The target is a LarC family nickel insertion protein.

Target sequence: MTDEIIELSCNLDDMTPEGVGFALETLLAEGALDAFTTAIGMKKSRPGVMLTCLCRPEEGEKMARLLLRHTTTLGIRETRCKRYILERSLEERETEYGPVRVKRSEGFGVSREKPEYEDLCRIARERGLSLEEVRKLIK

Starting binder: GIDARIPRDIKIENSARAILAVKDDAGNVIKPQWVDATPDGDDFVAHLERVELDSEYAGQSITLRFVFYDDDDDILGAAFIKASRSQIRFIN

The predicted pose of the binder on its target:
Amino acid sequence: MTDEIIELSCNLDDMTPEGVGFALETLLAEGALDAFTTAIGMKKSRPGVMLTCLCRPEEGEKMARLLLRHTTTLGIRETRCKRYILERSLEERETEYGPVRVKRSEGFGVSREKPEYEDLCRIARERGLSLEEVRKLIK
Amino acid sequence: GIDARIPRDIKIENSARAILAVKDDAGNVIKPQWVDATPDGDDFVAHLERVELDSEYAGQSITLRFVFYDDDDDILGAAFIKASRSQIRFIN
Repeated sequence: MTDEIIELSCNLDDMTPEGVGFALETLLAEGALDAFTTAIGMKKSRPGVMLTCLCRPEEGEKMARLLLRHTTTLGIRETRCKRYILERSLEERETEYGPVRVKRSEGFGVSREKPEYEDLCRIARERGLSLEEVRKLIK
Repeated sequence: GIDARIPRDIKIENSARAILAVKDDAGNVIKPQWVDATPDGDDFVAHLERVELDSEYAGQSITLRFVFYDDDDDILGAAFIKASRSQIRFIN
């Protein structure tokens, strides 16, 4: 499947790390899909960071206002992005060692599954096995 | 304590973590912080014993917003709580 998100970014060379961290965590706490920094070299050989926020299109103005409020930036760049996304599900499978939850990801000719760590750990404890031995038994 | 809950589809969603926005009565975030979230039946629960705030916020209406993310960092949902006096510890 596909969807659309937006990316908001700004370049900063005059904020403390804790100030950037507060801004980043505020974006996440306000519902950003993701927020992160990238180390960059800025003009006049200044080290800086680019702060990036990913959000849903309907939240773009809200996140831009938060960036303007919580950083020293005078401007924010917006890019609209199409994402290609695998469909995800969790199914329960009965095994001879009890139920195991399996994460599945499917789409675009790709199919993946991964047993839940907690269920593998339960079987390992109950049977006195390593996690690697459990993984081999429940394939 | 404080228990924020969102519904969980146990056939799809197995793990989560939460980030809390502590908001003043104007809606400004005072204090973002990570909070552990655990599955509890048909819910994910984020638990916090109390919110610690500077005493300058005494007398304000404090709102808590919890945003839950799955282990692929997609948003699962949000829960809102108007904090009671007993859920806040004022410090300094």

No experiment stands behind what follows: the structures and the binding outcomes are all predictions.

## Design 1: I10Y and E13V

If the binder takes on I10Y and E13V, its engagement with the target is predicted to be impaired. Both swaps sit in a loop, where Ile10 only grazes the target's Leu90 and Glu13 has no lasting partner. The variant cannot be placed reliably on the target, and such sparse contacts don't tell us why. The starting binder remains our running best.

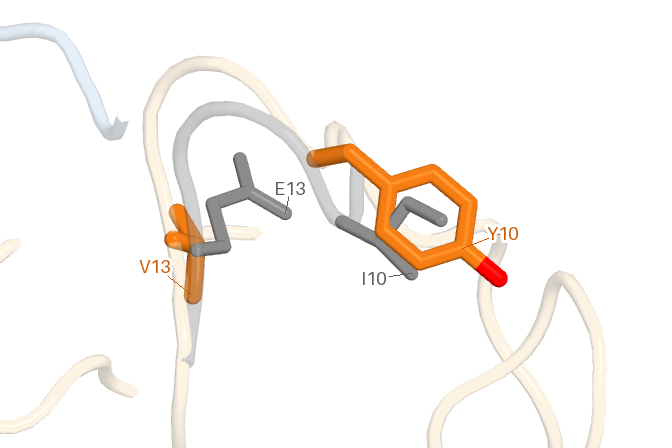
I10Y and E13V, with old side chains gray and new ones orange; target residues, blue in these close-ups, are too distant to appear here. Throughout, dashed lines are the polar contacts of just the one model drawn; the text counts only contacts that most of the models share.

## Design 2: K11I and A21L

Of the running best and the variant with K11I and A21L, the better predicted binder is the running best. Its loop residue Lys11 hydrogen-bonds to the target's Leu90, backbone to backbone, while Ala21, on strand 2, rests against the target's Ala29. The variant has no trustworthy pose. Leucine may be too bulky beside that helix, though we can't separate the two swaps.

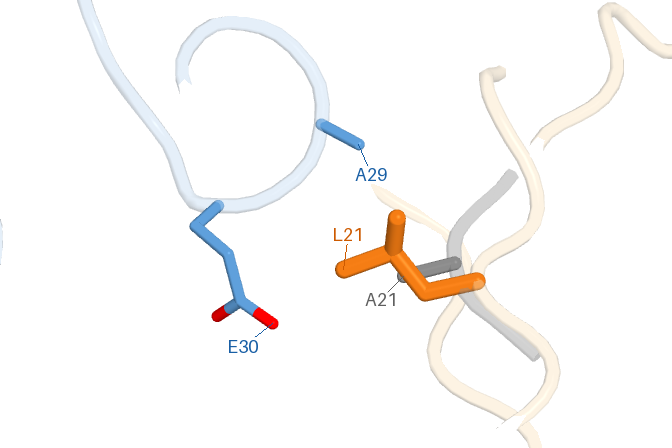
A21L beside the target's Ala29 and Glu30.

## Design 3: I12L and P32S

With I12L and P32S, the binder is expected to bind less tightly. In the running best, loop residue Ile12 leans on the target's Ser89, and Pro32, on strand 3, lies against the target's Phe22 and Glu25. Serine would offer less nonpolar surface there, but the variant's placement is uncertain and either swap could be responsible.

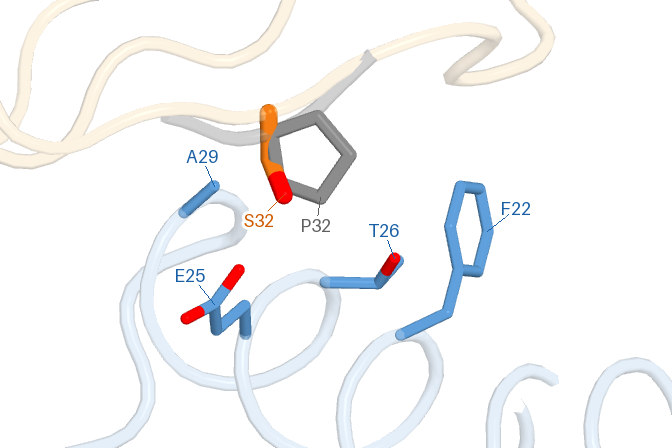
P32S, overlaid on the earlier pose, with the target's Phe22, Glu25, Thr26 and Ala29.

## Design 4: Y69V and D71Q

If we make Y69V and D71Q, the modelled engagement suffers. Tyr69, on the binder's strand 7, hydrogen-bonds to the target backbone at Leu28 and Ala32, and loop residue Asp71 forms a salt bridge with the target's Lys103. We get no dependable pose for the variant. Still, valine's side chain cannot hydrogen-bond and glutamine has no charge, so either loss might matter.

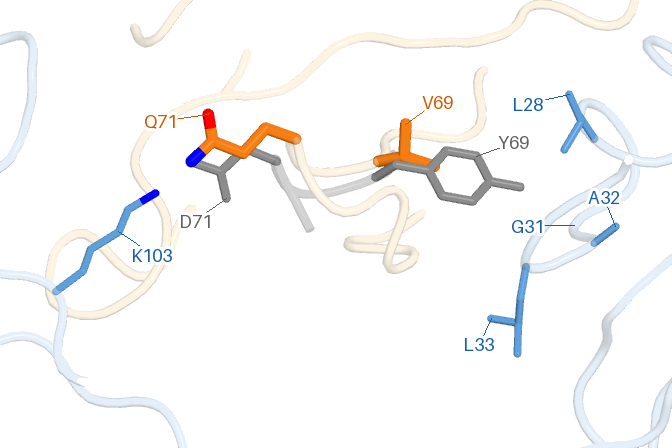
Y69V and D71Q with the target's Leu28, Gly31, Ala32, Leu33 and Lys103.

## Design 5: Y69R

Between the running best and the Y69R variant, the prediction favors the variant. Like the tyrosine, the binder's new Arg69 hydrogen-bonds to the target backbone at Leu28 and Ala32. It also reaches the backbone of Leu33 and lies against Leu28, although the binder's Ile75 loses touch with Leu33.

Why might that help? Backbone carbonyls are often exposed where a helix ends, and a long, positive hydrogen-bond donor plausibly suits them. We carry Y69R forward.

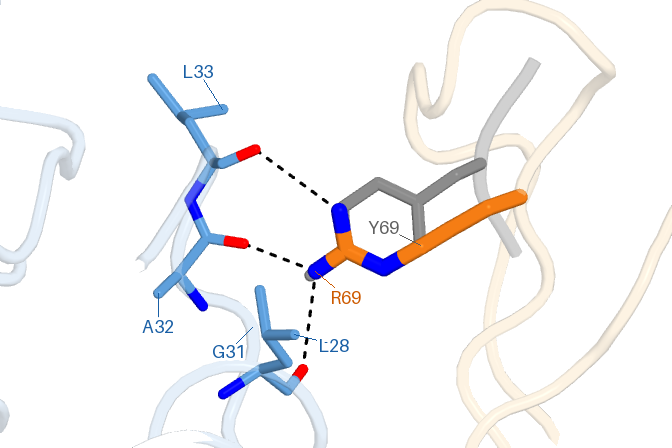
Y69R beside the target's Leu28, Gly31, Ala32 and Leu33.

## Design 6: P32D

With P32D, the binder is expected to bind far less tightly. Pro32 in our new running best nestles against the target's Phe22, Glu25 and Thr26, whereas the variant finds no convincing placement. A reasonable inference is that a negative charge is unwelcome next to an aromatic ring and a glutamate.

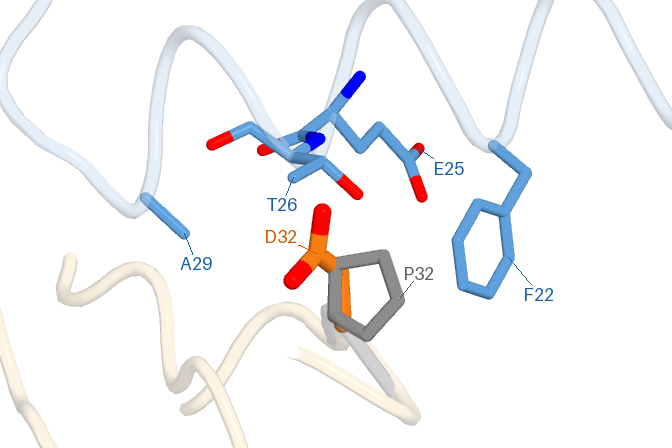
P32D, overlaid on the earlier pose, with the target's Phe22, Glu25, Thr26 and Ala29.

## Design 7: R65Q and R69E

If the binder takes on R65Q and R69E, its engagement is predicted to be severely impaired. Arg65, also on strand 7, meets the target's Glu30 through packing, a salt bridge and a bond to its backbone, despite the target's positive Lys62 nearby. Glutamine gives up that charge pairing, and glutamate at 69 cannot donate the arginine's hydrogen bonds. No reliable pose emerges, and this pair alone can't apportion the blame.

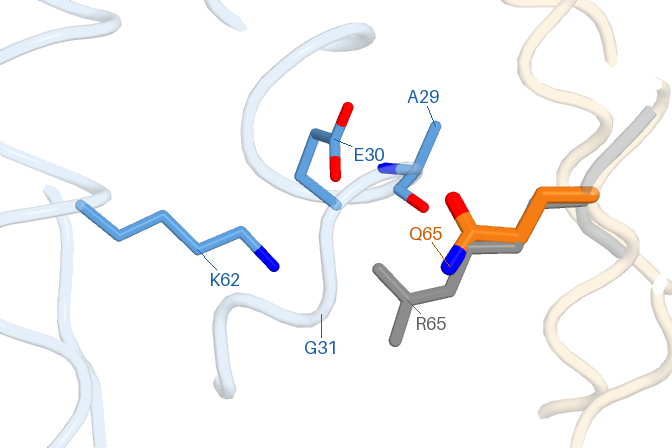
R65Q, overlaid on the earlier pose, with the target's Ala29, Glu30, Gly31 and Lys62.

## Design 8: I10V and E13A

Of the running best and the variant with I10V and E13A, the better predicted binder is the variant. Before, Ile10 skims the target's Arg101 and Glu13 holds nothing steadily; afterward, Val10 and Ala13 both just brush the target's Leu90.

The larger changes are next door. The binder's Lys11 regains its backbone bond with Leu90, and Asn14 settles against that leucine as Ile12 leaves it. Perhaps smaller side chains let the loop sit better, though neither swap can claim the credit alone. We keep both.

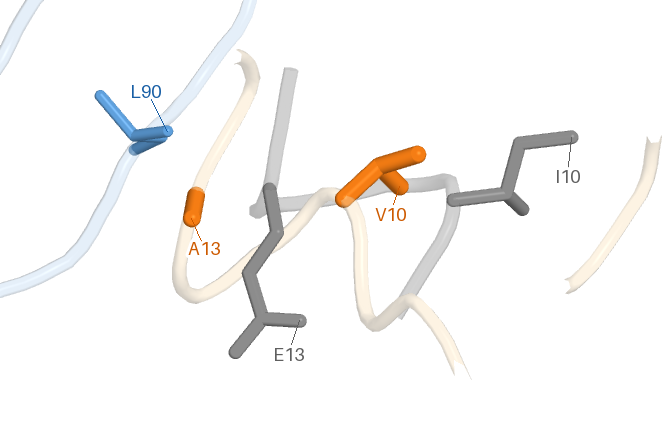
I10V and E13A near the target's Leu90, with the old binder overlaid on the new pose.

## Design 9: P32N and D74Q

With P32N and D74Q, the binder is expected to bind about as tightly. Asn32 stays against the target's Glu25 and replaces proline's other packing with hydrogen bonds to Thr26 and the Phe22 backbone. Loop position 74 trades its salt bridge with the target's Arg88 for simple contact, while, among other shifts, the binder's Asp70 picks up a bridge to that arginine. Gains may offset losses here, and we keep neither swap.

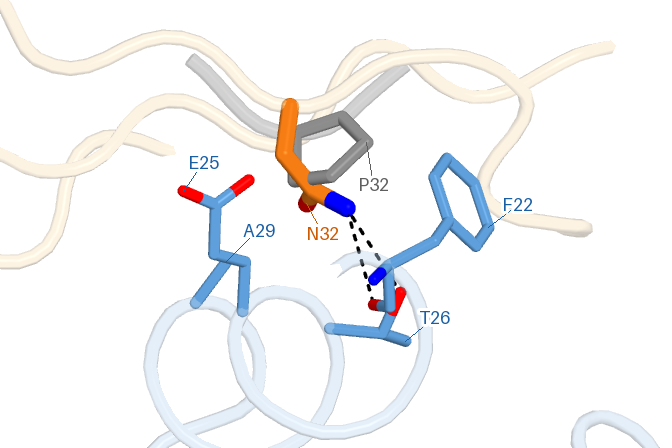
P32N with the target's Phe22, Glu25, Thr26 and Ala29.

## Design 10: N28Y

If we introduce N28Y, the predicted engagement is preserved. The binder's loop residue Asn28 rests on and hydrogen-bonds to the target's own Arg69. Tyrosine keeps the packing without the bond. Its broad ring may make up the difference, but the running best stays as it is.

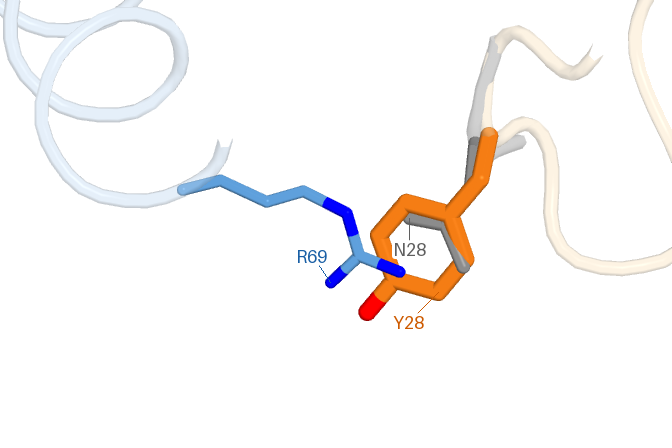
N28Y beside the target's Arg69.

## Design 11: R69W and D74E

Set the running best against the variant with R69W and D74E, and the running best is the stronger modelled binder. Trp69 lies on the target's Leu28 and Leu33 but loses arginine's bonds to the backbone. Glu74 touches the target's Arg88 without aspartate's salt bridge, and the binder's Ile75 leaves the target's Gly31. Packing seems a poor substitute for these polar contacts, though we can't say which swap costs more.

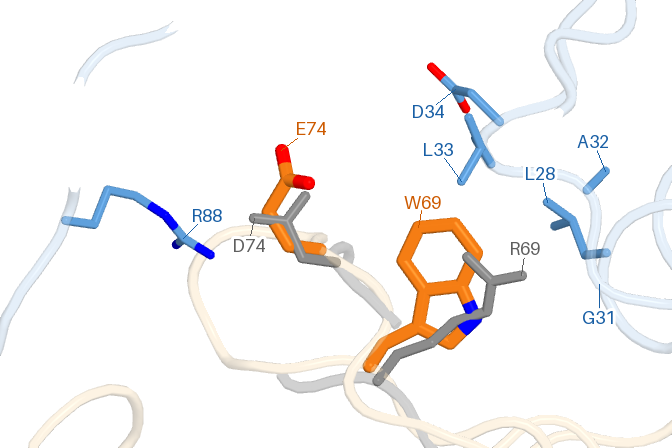
R69W and D74E with the target's Leu28, Gly31, Ala32, Leu33, Asp34 and Arg88.

## Design 12: A21V and R65K

With A21V and R65K, we expect the binder to bind much less tightly. Ala21 sits against the target's Ala29, and Arg65 holds the neighboring Glu30. The variant's pose is too uncertain to read. Branched valine might crowd the helix, while lysine keeps the charge but changes the reach; this design doesn't separate those effects.

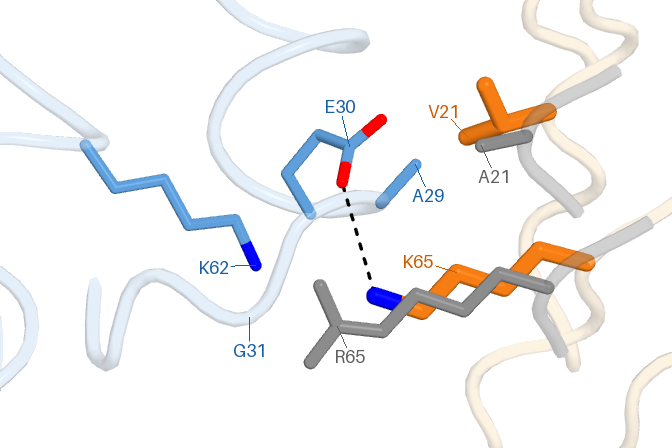
R65K and A21V with the target's Ala29, Glu30, Gly31 and Lys62.

## Design 13: K11N

If the binder takes on K11N, its engagement is predicted to hold steady. Asn11 makes the same main-chain bond to the target's Leu90 that lysine does, which may be why the swap is tolerated. The binder's Asn14 and Trp34 gain hydrogen bonds to the target's Arg101 and Glu25, respectively, without evident benefit. Lys11 stays.

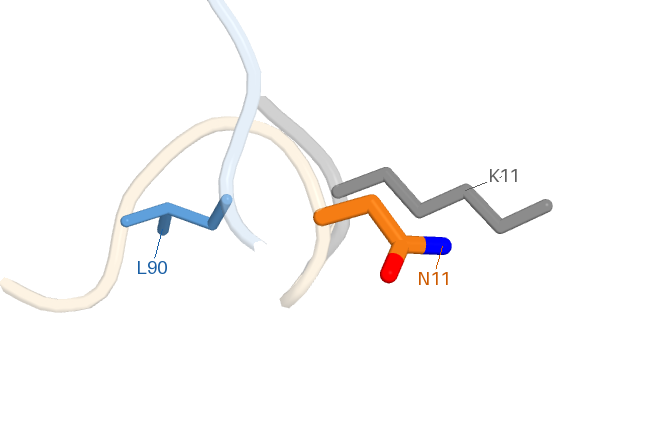
K11N beside the target's Leu90.

## Design 14: R65K

Of the running best and the R65K variant, neither is clearly the better predicted binder. Lysine gives up arginine's packing on the target's Glu30 but keeps the salt bridge and the bond to its backbone, and it remains near the target's Lys62. We stay with arginine. Now think back to design 12: its large drop points to A21V, alone or in combination with the lysine.

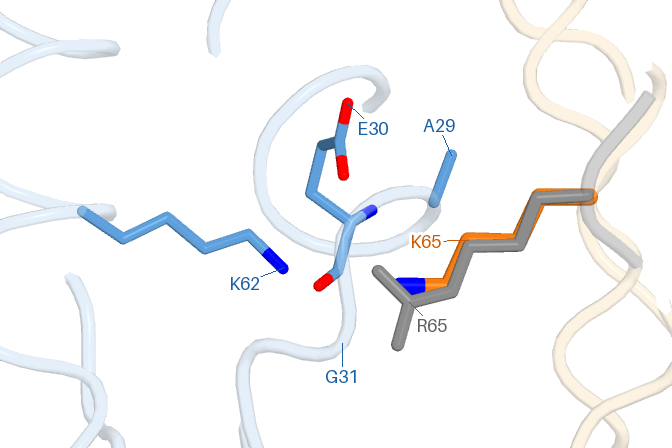
R65K with the target's Ala29, Glu30, Gly31 and Lys62.

## Design 15: P32L

With P32L, the binder is expected to bind less tightly. Leucine touches the same target residues as proline: Phe22, Glu25 and Thr26. Around it, though, the binder's Ala21 and Val29 lose their respective contacts with the target's Ala29 and Glu30, while Val67 gains contact with that alanine. The larger side chain may shift how the binder sits on the helix.

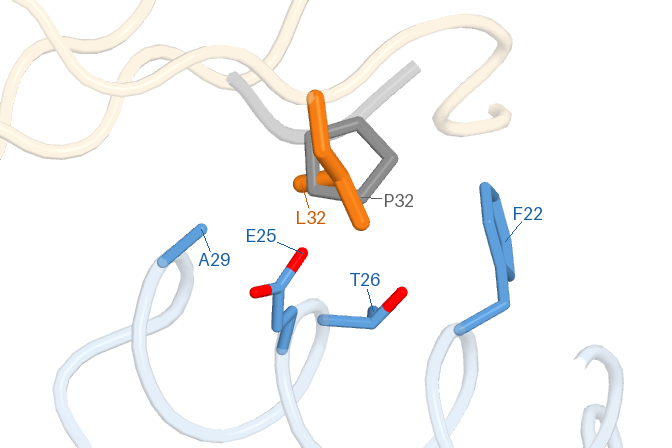
P32L with the target's Phe22, Glu25, Thr26 and Ala29.

## Design 16: R69E

If we make R69E by itself, the computed engagement falls sharply, and no credible pose remains. The binder's arginine bonds to the target backbone at Leu28, Ala32 and Leu33. Glutamate would presumably face those carbonyl oxygens with a negative charge and no hydrogen to donate. This swap alone could account for design 7.

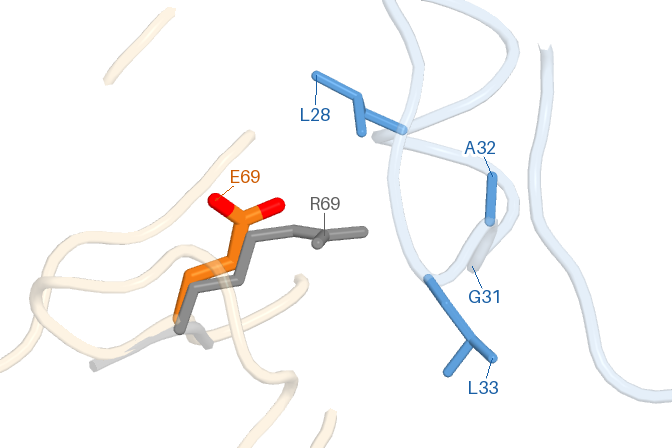
R69E, overlaid on the earlier pose, with the target's Leu28, Gly31, Ala32 and Leu33.

## Design 17: K11N and N14F

Between the running best and the variant with K11N and N14F, the prediction favors neither. Asn14 lies against the target's Leu90 and Arg101, and phenylalanine extends that footprint to Val102, Lys103 and Glu116. Meanwhile, position 11 loses its backbone bond and only grazes Leu90. The wider packing may simply offset that loss, and neither swap goes forward.

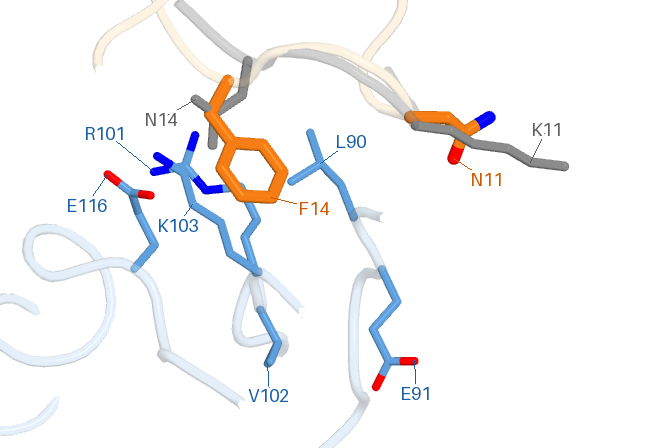
N14F and K11N with the target's Leu90, Glu91, Arg101, Val102, Lys103 and Glu116.

## Design 18: V67T

With V67T, the binder is expected to bind more tightly. Val67, on strand 7, makes only glancing contact with the target's Leu28, Ala29 and Gly31. Threonine has nearly the same shape, but its hydroxyl hydrogen-bonds to the Ala29 backbone, a plausible source of the gain. Elsewhere, the binder's Trp34 gains a hydrogen bond to the target's Glu25, and Arg65 loses its salt bridge with the target's Glu30. We carry V67T forward.

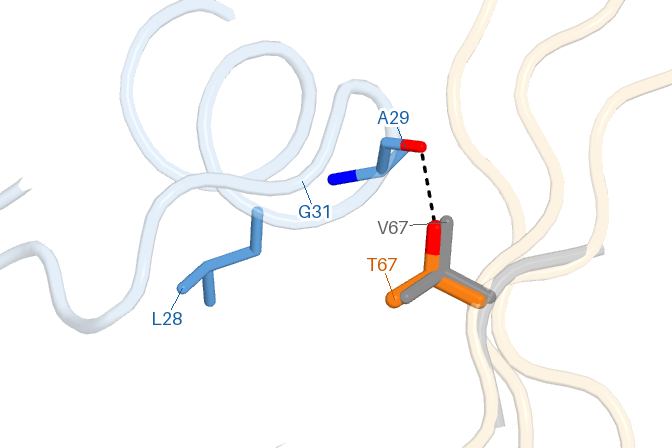
V67T with the target's Leu28, Ala29 and Gly31.

## Design 19: K23W

If the binder takes on K23W, its engagement is predicted to be greatly impaired. Lys23, on strand 2, forms a salt bridge with the target's Glu30. Tryptophan still touches and hydrogen-bonds to that glutamate, but it brings no charge, and the binder's Arg65 stops packing there too. Glu30 appears to want a positive partner, so we keep the lysine.

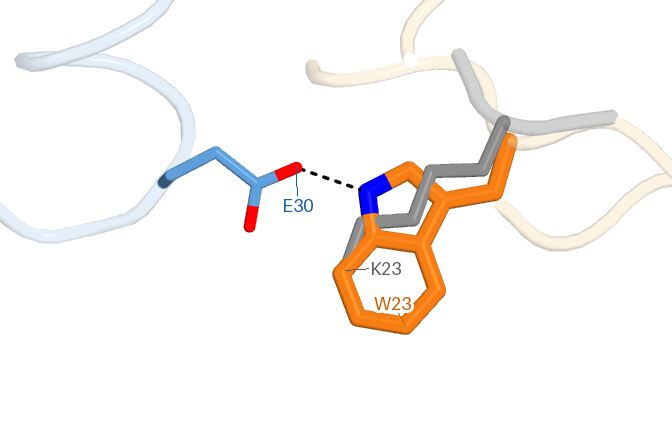
K23W beside the target's Glu30.

## What this target wants

The best overall is design 18, which carries I10V, E13A, V67T and Y69R. It is predicted to bind far better than the starting binder, and its interface is modelled with confidence.

Final sequence: GIDARIPRDVKIANSARAILAVKDDAGNVIKPQWVDATPDGDDFVAHLERVELDSEYAGQSITLRFTFRDDDDDILGAAFIKASRSQIRFIN

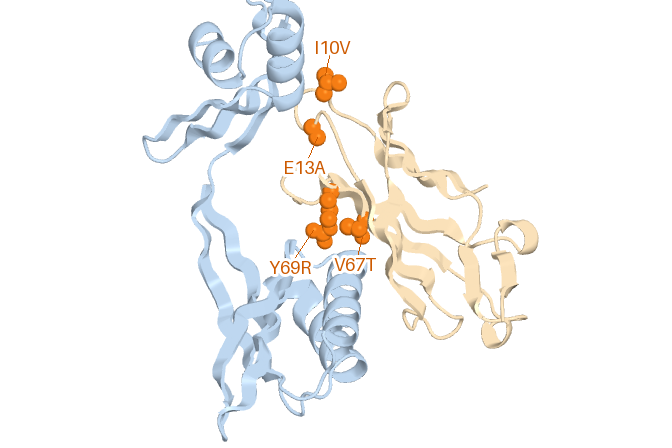
The whole final complex, with the target pale blue, the binder pale orange and the side chains that differ from the start as orange spheres.

So what should we take away? The predictions favor hydrogen-bond donors facing the target backbone from Leu28 to Leu33, where a helix ends: arginine at binder position 69 and threonine at 67. They also favor positive charge beside the target's Glu30, with lysine at 23 and either arginine or lysine at 65.

Along that helix, they prefer compact binder residues, alanine at 21 and proline at 32, although asparagine at 32 is tolerated alongside D74Q. In the loop facing the target's Leu90, they favor Val10 and Ala13 as a pair, with position 11 bonding through its backbone. The binder's Asp71, Asp72 and Asp74 complement the target's Arg88 and Lys103, though no swap tests them alone.

Above all, the predictions warn against negative charge at binder positions 32 and 69 and tryptophan at 23. They also disfavor leucine at 32 and, less certainly, larger side chains at 21. Aromatic rings at 14 or 28 bring no clear predicted gain. What this target seems to reward is a close fit, with donors placed where its backbone can accept them.